Biochemist: A lysine stands out near the start of a helix in our target, a bacterial carrier domain-containing protein.

The target sequence is: MEQKIIGIILHEVSELNEQLDHKVAIENGENAGLYGLTGVLDSLGLVTLIVAVEQAIEDELGLAISLADERAMSQKNSPFRTIGTLADYIVKVSQEEA

The starting antibody Fv, numbered sequentially along each chain, is: VH: EVQLVQSGAEVKKPGASVKVSCKASGYTFLFFFIYWVRQAPGQGLEWIGEILPVKGYTNFNEKFKSRATLTVDTSTSTAYLELSSLRSEDTAVYYCARGLFLKYWGQGTLVTVSS VL: DIQMTQSPSSLSASVGDRVTITCKASQNIGNYLAWFQQKPGKAPKGLIRSAGKLESGVPSRFSGSGSGTDFTLTISSLQPEDFATYYCQQAYNDPFTFGQGTKVEIK

Predicted complex (target, then binder):
Amino acid sequence: MEQKIIGIILHEVSELNEQLDHKVAIENGENAGLYGLTGVLDSLGLVTLIVAVEQAIEDELGLAISLADERAMSQKNSPFRTIGTLADYIVKVSQEEA
Amino acid sequence: EVQLVQSGAEVKKPGASVKVSCKASGYTFLFFFIYWVRQAPGQGLEWIGEILPVKGYTNFNEKFKSRATLTVDTSTSTAYLELSSLRSEDTAVYYCARGLFLKYWGQGTLVTVSS
Amino acid sequence: DIQMTQSPSSLSASVGDRVTITCKASQNIGNYLAWFQQKPGKAPKGLIRSAGKLESGVPSRFSGSGSGTDFTLTISSLQPEDFATYYCQQAYNDPFTFGQGTKVEIK
């Protein structure tokens, strides 16, 4: 499951990169920075990515999850910091919704 | 439009190997798992394994793990299943598929193993 | 491995009949269940994903229900093109496993 989620995130990031001046370094895989101190996305870019990922997760994996959480976005160890931390968060959220 | 086009039928002797190809188009090949499934004549369906092209990550049904190899050629958007040490019970139609719920299927490749 | 038990193994029905096929998983699989139709000499065709979500282009006479361990495919009014073999499949855990199939034959 986690590897399928990573693949979906990589895909949506690669699509988003077409619209970015400063691209997410998808060649770094799970370590690629998304949001925060080491990330390239602003708040609009992050929300755009999250909405696309939510839809793709439902379409490909049949999971109806919600990732937009103001508490999570403001935390020191934000789940949106890297592709890897986002994948871990999606796995965690999917288990809690079960 | 997502399409999966497979290589043609194969006839092999017991103990040989076979390599089946699956050329993908209509989507971004790198980021989505390709699944391999087989169906013996008049029988049900059996999952063989999966590969994520961008990482080369594979996962197998334990039944096939010692004899099956999954690879990709990203430059041609083509996935491969190689099955070694063939036996007569390996006679089947081999399919590639995409999506967790196997929404998209190749046309199938008949592999016949006979002496 | 998760065992998928399909019943009946075959059935005979007339055009217009309501047909019900069941699939039972050996453990809880949530809604990670798909239904497929297969005609002789053809690849399987996806009908239902996530236990109850109809795949695009599939007629509305097909429906799926259930969660956990007990699942049902229903054809509300059988048509001539619906005579085929139907399979369920769990996508919850490796190895993905299939039911043995249900052959729907003309009566």
């Amino acid at each position: 499951m986690e590897q399928k989620i990573i693949g979906i995130i990589l895909h949506e990031v690669s699509e988003l990169n077409e619209q970015l001046d400063h691209k997410v370094a998808i060649e770094n895989g799970e370590n690629a920075g998304l949001y925060g101190l080491t990330g390239v996305l602003d708040s609009l870019g992050l929300v755009t990515l999250i909405v696309a990922v939510e839809q793709a997760i439902e379409d490909e994996l049949g999971l109806a999850i919600s990732l937009a959480d103001e508490r999570a976005m403001s935390q020191k160890n934000s789940p949106f910091r890297t592709i890897g931390t986002l994948a871990d968060y999606i796995v965690k959220v999917s288990q809690e919704e079960a | 439009e997502v399409q999966l086009v497979q290589s043609g039928a194969e006839v092999k002797k017991p103990g040989a190997s076979v390599k089946v190809s699956c050329k993908a188009s209509g989507y971004t090949f790198l980021f989505f798992f390709i699944y391999w499934v087989r169906q013996a004549p008049g029988q049900g369906l059996e999952w063989i394994g999966e590969i994520l092209p961008v990482k080369g990550y594979t996962n197998f049904n334990e039944k096939f793990k010692s004899r099956a190899t999954l690879t990709v050629d990203t430059s041609t958007s083509t996935a491969y299943l190689e099955l070694s040490s063939l036996r007569s019970e390996d006679t089947a139609v081999y399919y590639c598929a995409r999506g967790l719920f196997l929404k998209y299927w190749g046309q199938g490749t008949l592999v016949t193993v006979s002496s | 491995d998760i065992q998928m038990t399909q019943s009946p193994s075959s059935l005979s029905a007339s055009v217009g009949d309501r047909v019900t096929i069941t699939c039972k998983a050996s453990q809880n699989i949530g809604n990670y269940l798909a239904w497929f139709q297969q005609k002789p000499g053809k690849a399987p065709k996806g009908l239902i994903r996530s236990a109850g979500k109809l795949e695009s282009g599939v007629p509305s006479r097909f429906s799926g229900s259930g969660s956990g361990t007990d699942f049902t495919l229903t054809i509300s009014s059988l048509q001539p093109e619906d005579f085929a073999t139907y399979y369920c499949q769990q996508a919850y855990n490796d190895p993905f496993t299939f039911g043995q199939g249900t052959k729907v034959e003309i009566k």

Structural biologist: The structures and binding outcomes here are computational estimates, and none has been measured.

Biochemist: Does the mutant with heavy-chain F32->Y + R98->L lose or gain affinity against the start?

Structural biologist: It loses a great deal of predicted affinity. Originally, heavy-chain F32 rests against target H11 and E60, and heavy-chain R98 forms a salt bridge with that glutamate. The mutant cannot be placed reliably, so its contacts are unknown.

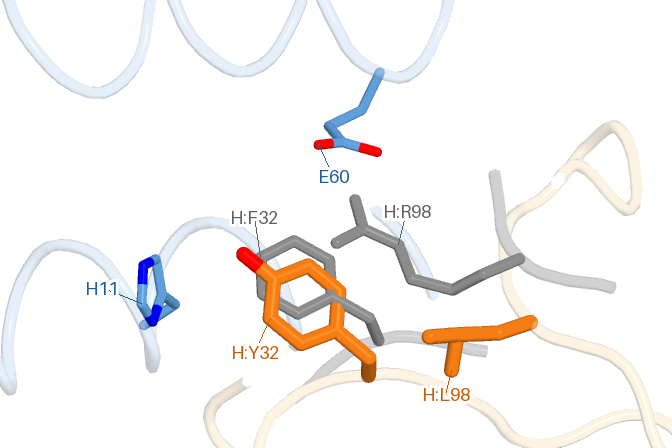
Heavy-chain F32->Y + R98->L beside target H11 and E60, with old side chains gray, new ones orange and target residues blue. The close-ups each come from a single predicted structure, whose polar contacts are dashed; the text counts only contacts that most of the models share.

Biochemist: Would heavy-chain F31->L + F33->Q + F101->W + light-chain N31->H be a gain or a loss?

Structural biologist: A large predicted loss, with no dependable arrangement. The replacements disturb heavy-chain F31 on target L10, H11 and S14, heavy-chain F33 on target Q3 and K4, and heavy-chain F101 on target L61. None can be blamed alone.

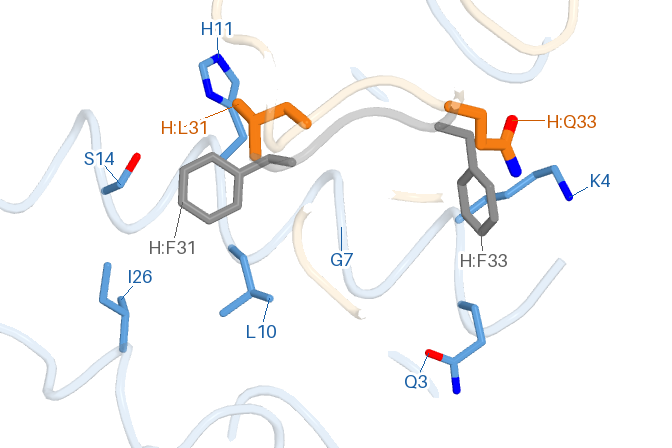
Heavy-chain F31->L + F33->Q, overlaid on the earlier pose, near target Q3, K4, L10 and H11.

Biochemist: Is heavy-chain K55->L an upgrade?

Structural biologist: Yes, a predicted upgrade, and it carries forward. The lysine's hydrogen bond to target Q3 and salt bridge to target E30 give way to glancing contacts with target Q3, I6 and L10. Leucine may suit this partly greasy patch because it has no charge to strip of water.

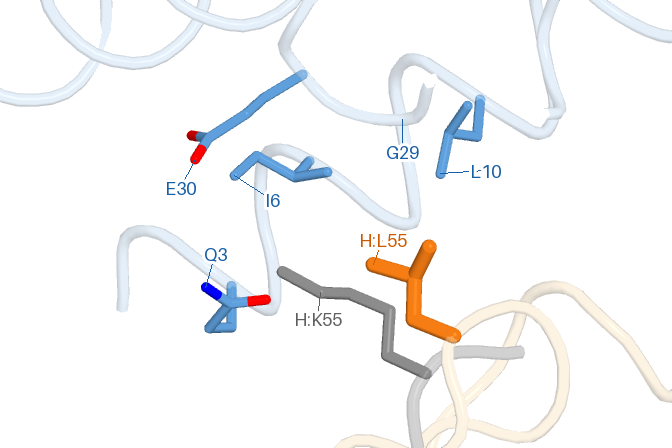
Heavy-chain K55->L near target Q3, I6, L10 and E30.

Biochemist: Does heavy-chain F33->W + Y35->S + L52->Q + L55->I make it a weaker binder?

Structural biologist: Yes, far weaker in the prediction, and its placement is uncertain. Heavy-chain F33 and Y35 normally lie against target K4, the lysine you mention, so resizing both may spoil its seat.

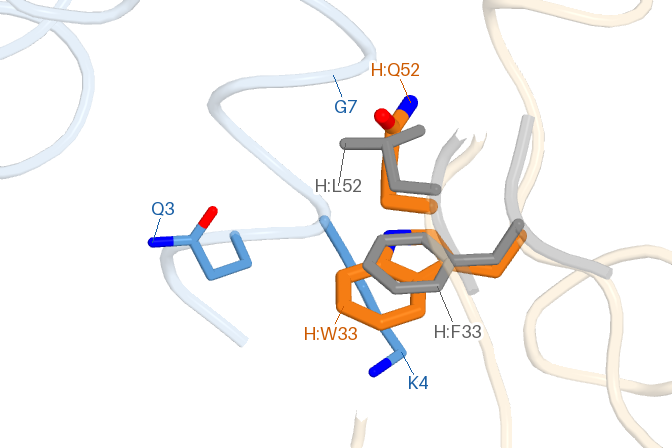
Heavy-chain F33->W + L52->Q, overlaid on the earlier pose, near target Q3, K4 and G7.

Biochemist: Does heavy-chain T28->I + F33->Y + L52->R + L55->R bind less well than the best design so far?

Structural biologist: Yes, much less well, as modelled. The leucines skim an uncharged stretch, target Q3, I6, G7 and L10. Arginines might fit poorly there, but no trustworthy complex emerges to show it.

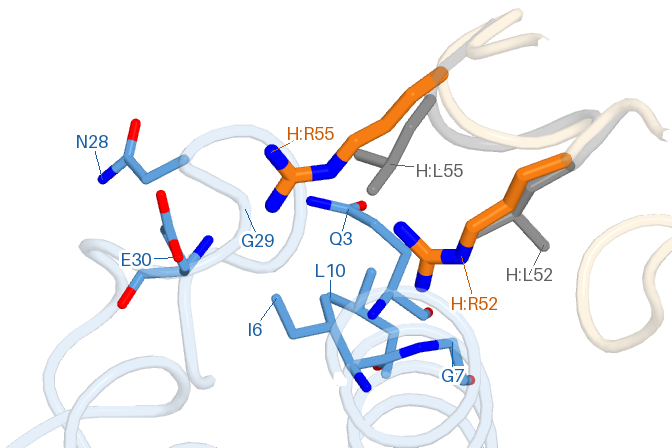
Heavy-chain L52->R + L55->R, overlaid on the earlier pose, near target Q3, G7, L10 and E30.

Biochemist: Does affinity rise or fall with heavy-chain V54->I + Y57->T + light-chain Y32->F?

Structural biologist: It is predicted to fall. Heavy-chain I54 only grazes target L10, like the valine, and heavy-chain T57 still meets target Q3, though without a ring. Light-chain F32 keeps target M1 but loses L63. A new hydrogen bond from light-chain S50 to the target L61 backbone apparently cannot compensate.

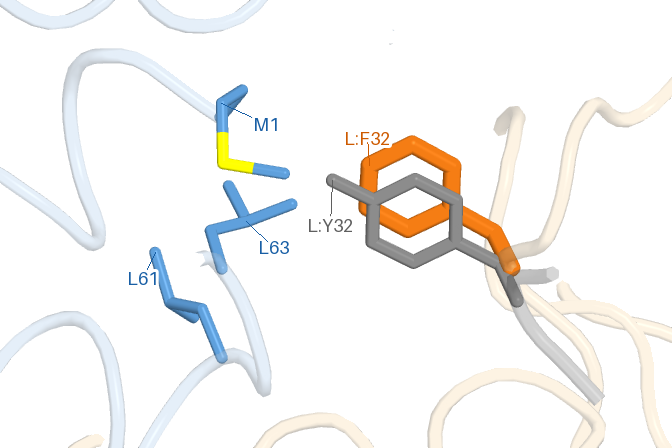
Light-chain Y32->F near target M1, L61 and L63.

Biochemist: Is heavy-chain T28->A + L100->F + light-chain K53->R a gain or a loss?

Structural biologist: A computed gain, and all three stay. Heavy-chain F100 retains the leucine's contacts with target K4 and L61, reaches target M1 and hydrogen-bonds through its backbone to target E60, while light-chain Y32 loosens from M1. The other replacements keep their faint contacts. The ring may fill the space better, though its effect isn't isolated.

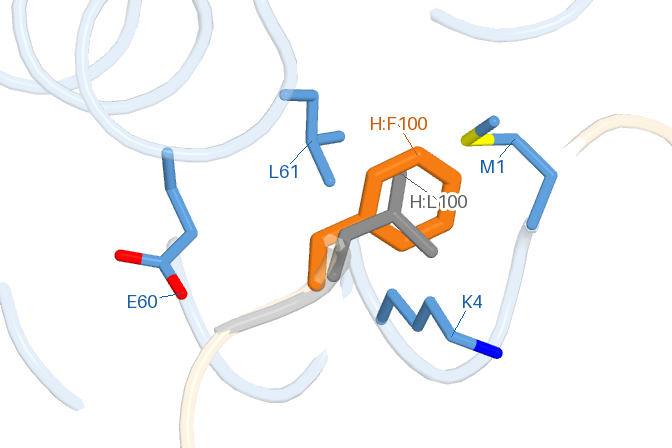
Heavy-chain L100->F among target M1, K4, E60 and L61.

Biochemist: Is heavy-chain V54->I + light-chain G30->R + Y32->F + N93->T an upgrade on that?

Structural biologist: Yes, a modelled upgrade, and it becomes the best design so far. Heavy-chain I54 now settles against target L10, and light-chain F32 against target M1 and L63. Light-chain R30 reaches where glycine cannot, touching target A98 and hydrogen-bonding to the target S94 backbone. Light-chain T93 makes no lasting contact. Two of these replacements also appear in a losing mutant, so their company seems to matter.

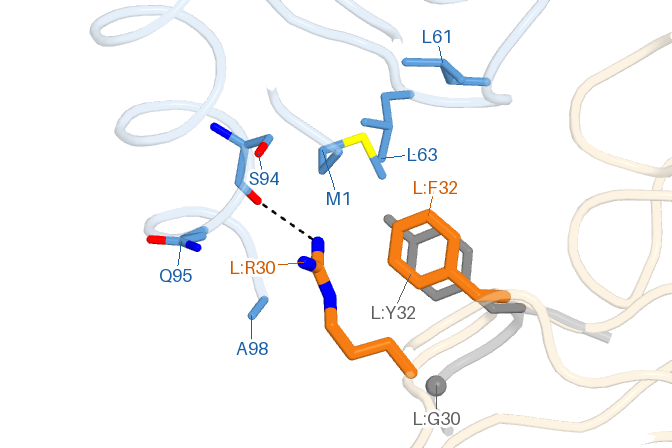
Light-chain G30->R + Y32->F near target M1, L63, S94 and A98.

Biochemist: Does heavy-chain L55->Y + Y57->I + light-chain F32->Y + S50->G weaken binding?

Structural biologist: Yes, predicted binding is far weaker. Heavy-chain Y55 adds hydrogen bonds to the target backbone at I26 and G29, but heavy-chain I57 hardly reaches target Q3, heavy-chain I54 slips from target L10, and light-chain G50 loses touch. The added bonds seem a poor trade for close packing.

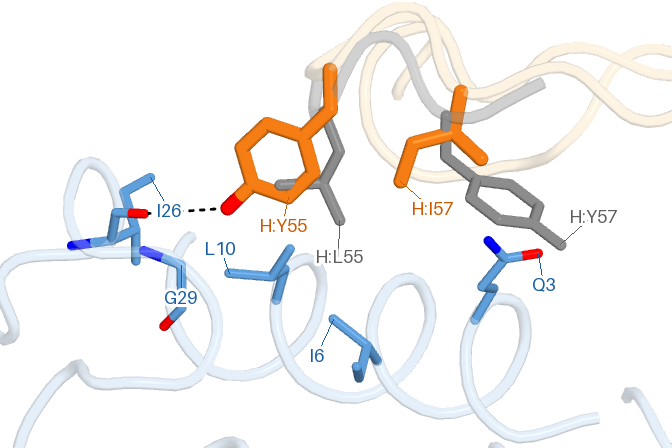
Heavy-chain L55->Y + Y57->I near target Q3, L10, I26 and G29.

Biochemist: Does the mutant with only heavy-chain Y57->T bind less well?

Structural biologist: Yes, it is expected to. Threonine just brushes target Q3, where tyrosine lies snugly, and packing on target L10 and A98 also lapses. Despite new polar contacts elsewhere, the ring seems to matter, which may explain the earlier loss involving this replacement.

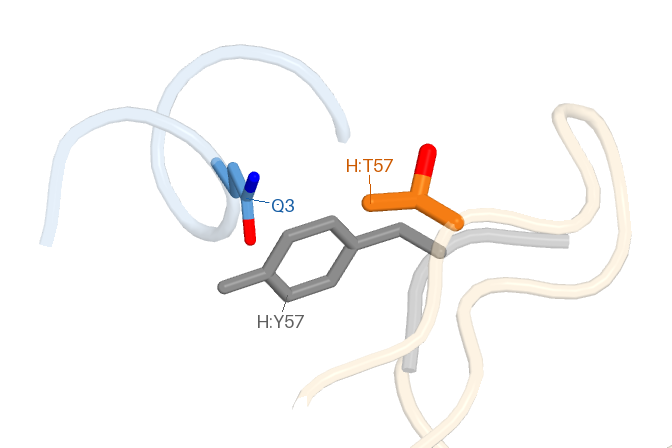
Heavy-chain Y57->T beside target Q3.

Biochemist: Does heavy-chain F31->L lose or gain affinity?

Structural biologist: Predicted affinity drops sharply. Phenylalanine spans target L10, H11, S14 and I26, whereas leucine holds only H11, and heavy-chain I54 comes off target L10. Being hydrophobic is apparently insufficient without the ring's broad face.

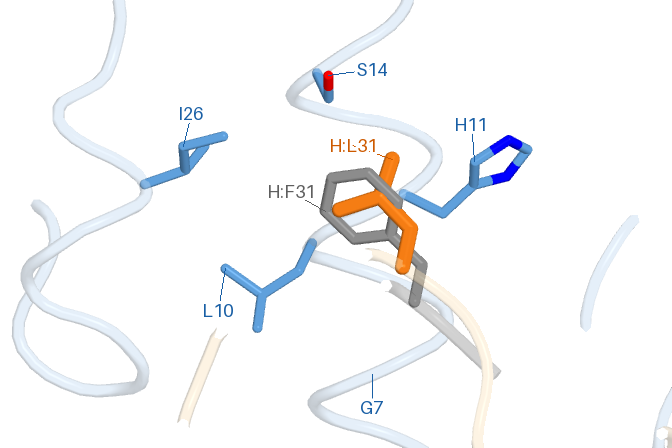
Heavy-chain F31->L near target L10, H11, S14 and I26.

Biochemist: Would heavy-chain F31->T + E50->W + light-chain R30->L + R49->D be a gain or a loss?

Structural biologist: A large computed loss, with no reliable placement. Besides that ring, it removes the salt bridge from heavy-chain E50 to target K4, and the light-chain arginines' hydrogen bonds to the target backbone at S94 and D59. Any of these could contribute.

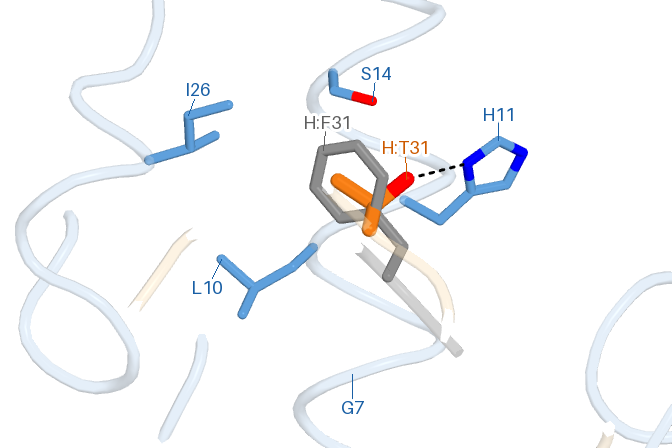
Heavy-chain F31->T near target L10, H11, S14 and I26.

Biochemist: Is heavy-chain F33->L + F100->Y + light-chain S50->N an upgrade?

Structural biologist: No, a steep predicted downgrade. Heavy-chain L33 keeps target K4 but loses Q3, heavy-chain Y100 loses target M1, and heavy-chain Y35 leaves target K4. Light-chain N50 hydrogen-bonds to the target L61 backbone, but thinner packing around the lysine may outweigh that.

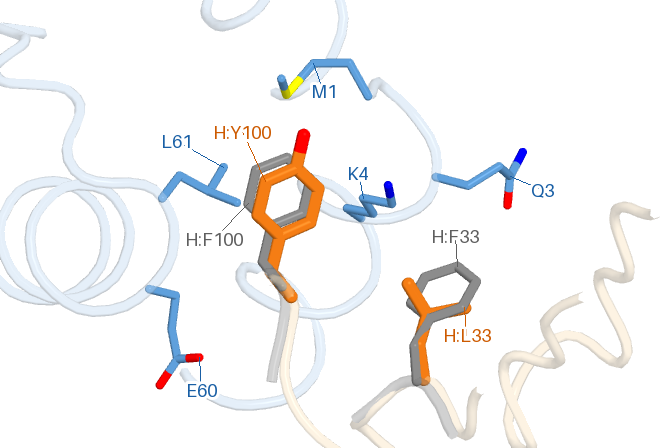
Heavy-chain F33->L + F100->Y near target M1, Q3, K4 and L61.

Biochemist: Does heavy-chain F31->W + L55->R make a weaker binder?

Structural biologist: Yes, much weaker by prediction. Both original residues lean on target L10. Extra bulk or charge may be unwelcome there, but the mutant's position is too uncertain to say which.

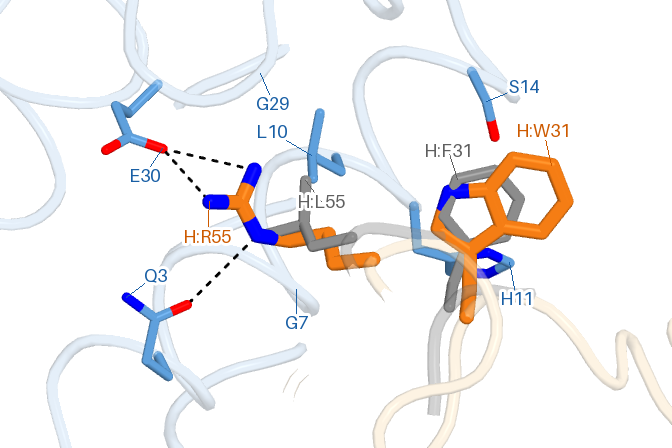
Heavy-chain F31->W + L55->R near target L10, H11, S14 and E30.

Biochemist: Does the mutant with heavy-chain F100->Y alone bind less well?

Structural biologist: No, about as well in the model, so phenylalanine stays. Tyrosine gives up target M1 but keeps target K4, L61 and the backbone hydrogen bond to E60, against which it now also rests. This suggests the earlier loss involving it owes more to heavy-chain F33->L or light-chain S50->N.

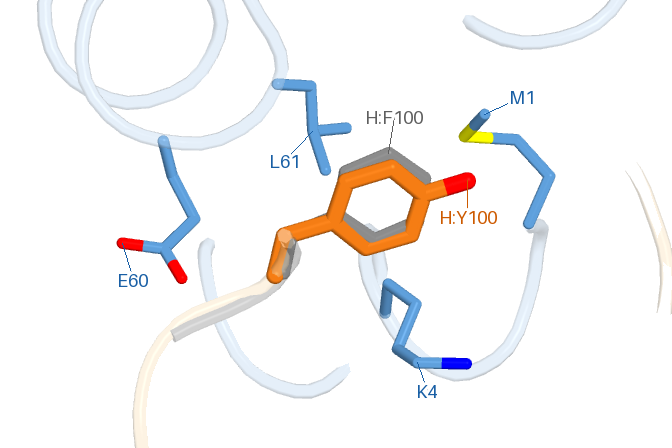
Heavy-chain F100->Y among target M1, K4, E60 and L61.

Biochemist: Does heavy-chain K103->S + light-chain G52->N lose or gain affinity?

Structural biologist: It gains predicted affinity, and both are kept. Neither position touches the target consistently before or after, so the contacts don't explain it.

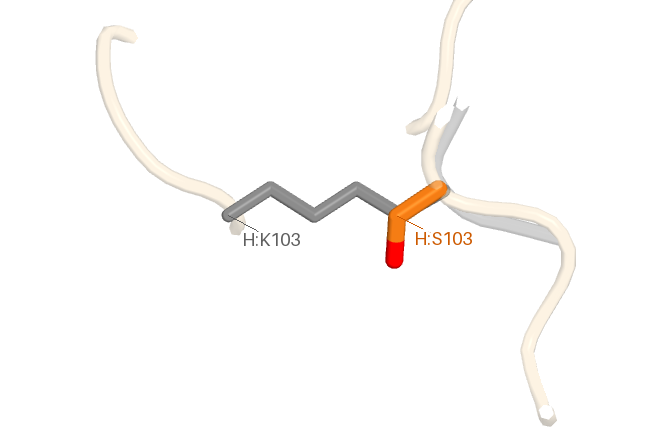
Heavy-chain K103->S, with no target residue near enough to draw.

Biochemist: Which design is best overall?

Structural biologist: That one, predicted to bind far better than the start. It carries heavy-chain T28->A + V54->I + K55->L + L100->F + K103->S and light-chain G30->R + Y32->F + G52->N + K53->R + N93->T.

Its sequence is: VH: EVQLVQSGAEVKKPGASVKVSCKASGYAFLFFFIYWVRQAPGQGLEWIGEILPILGYTNFNEKFKSRATLTVDTSTSTAYLELSSLRSEDTAVYYCARGFFLSYWGQGTLVTVSS VL: DIQMTQSPSSLSASVGDRVTITCKASQNIRNFLAWFQQKPGKAPKGLIRSANRLESGVPSRFSGSGSGTDFTLTISSLQPEDFATYYCQQAYTDPFTFGQGTKVEIK

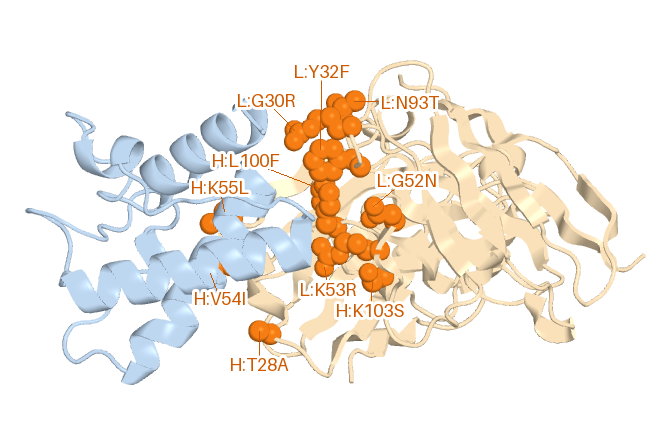
The whole final complex, target pale blue and binder pale orange, with side chains that differ from the start as orange spheres.

Biochemist: So what does this target want from a binder?

Structural biologist: The predictions favor nonpolar cover for target L10, with phenylalanine at heavy-chain 31 supported by heavy-chain I54 and L55. They favor tyrosine at heavy-chain 57 against target Q3, and heavy-chain F33 and Y35 around target K4, whose charge pairs with heavy-chain E50. Heavy-chain 100 takes phenylalanine or tyrosine, joining heavy-chain F101 on target L61, while light-chain F32 covers target M1 and L63. Light-chain R30, R49 and R53 supply hydrogen bonds to the target backbone, though their separate worth is untested.

The predictions argue most directly against shrinking the rings at heavy-chain 31 and 57, or keeping lysine at heavy-chain 55. Combined replacements also caution against disturbing the residues around target K4, or trading close packing for extra hydrogen bonds.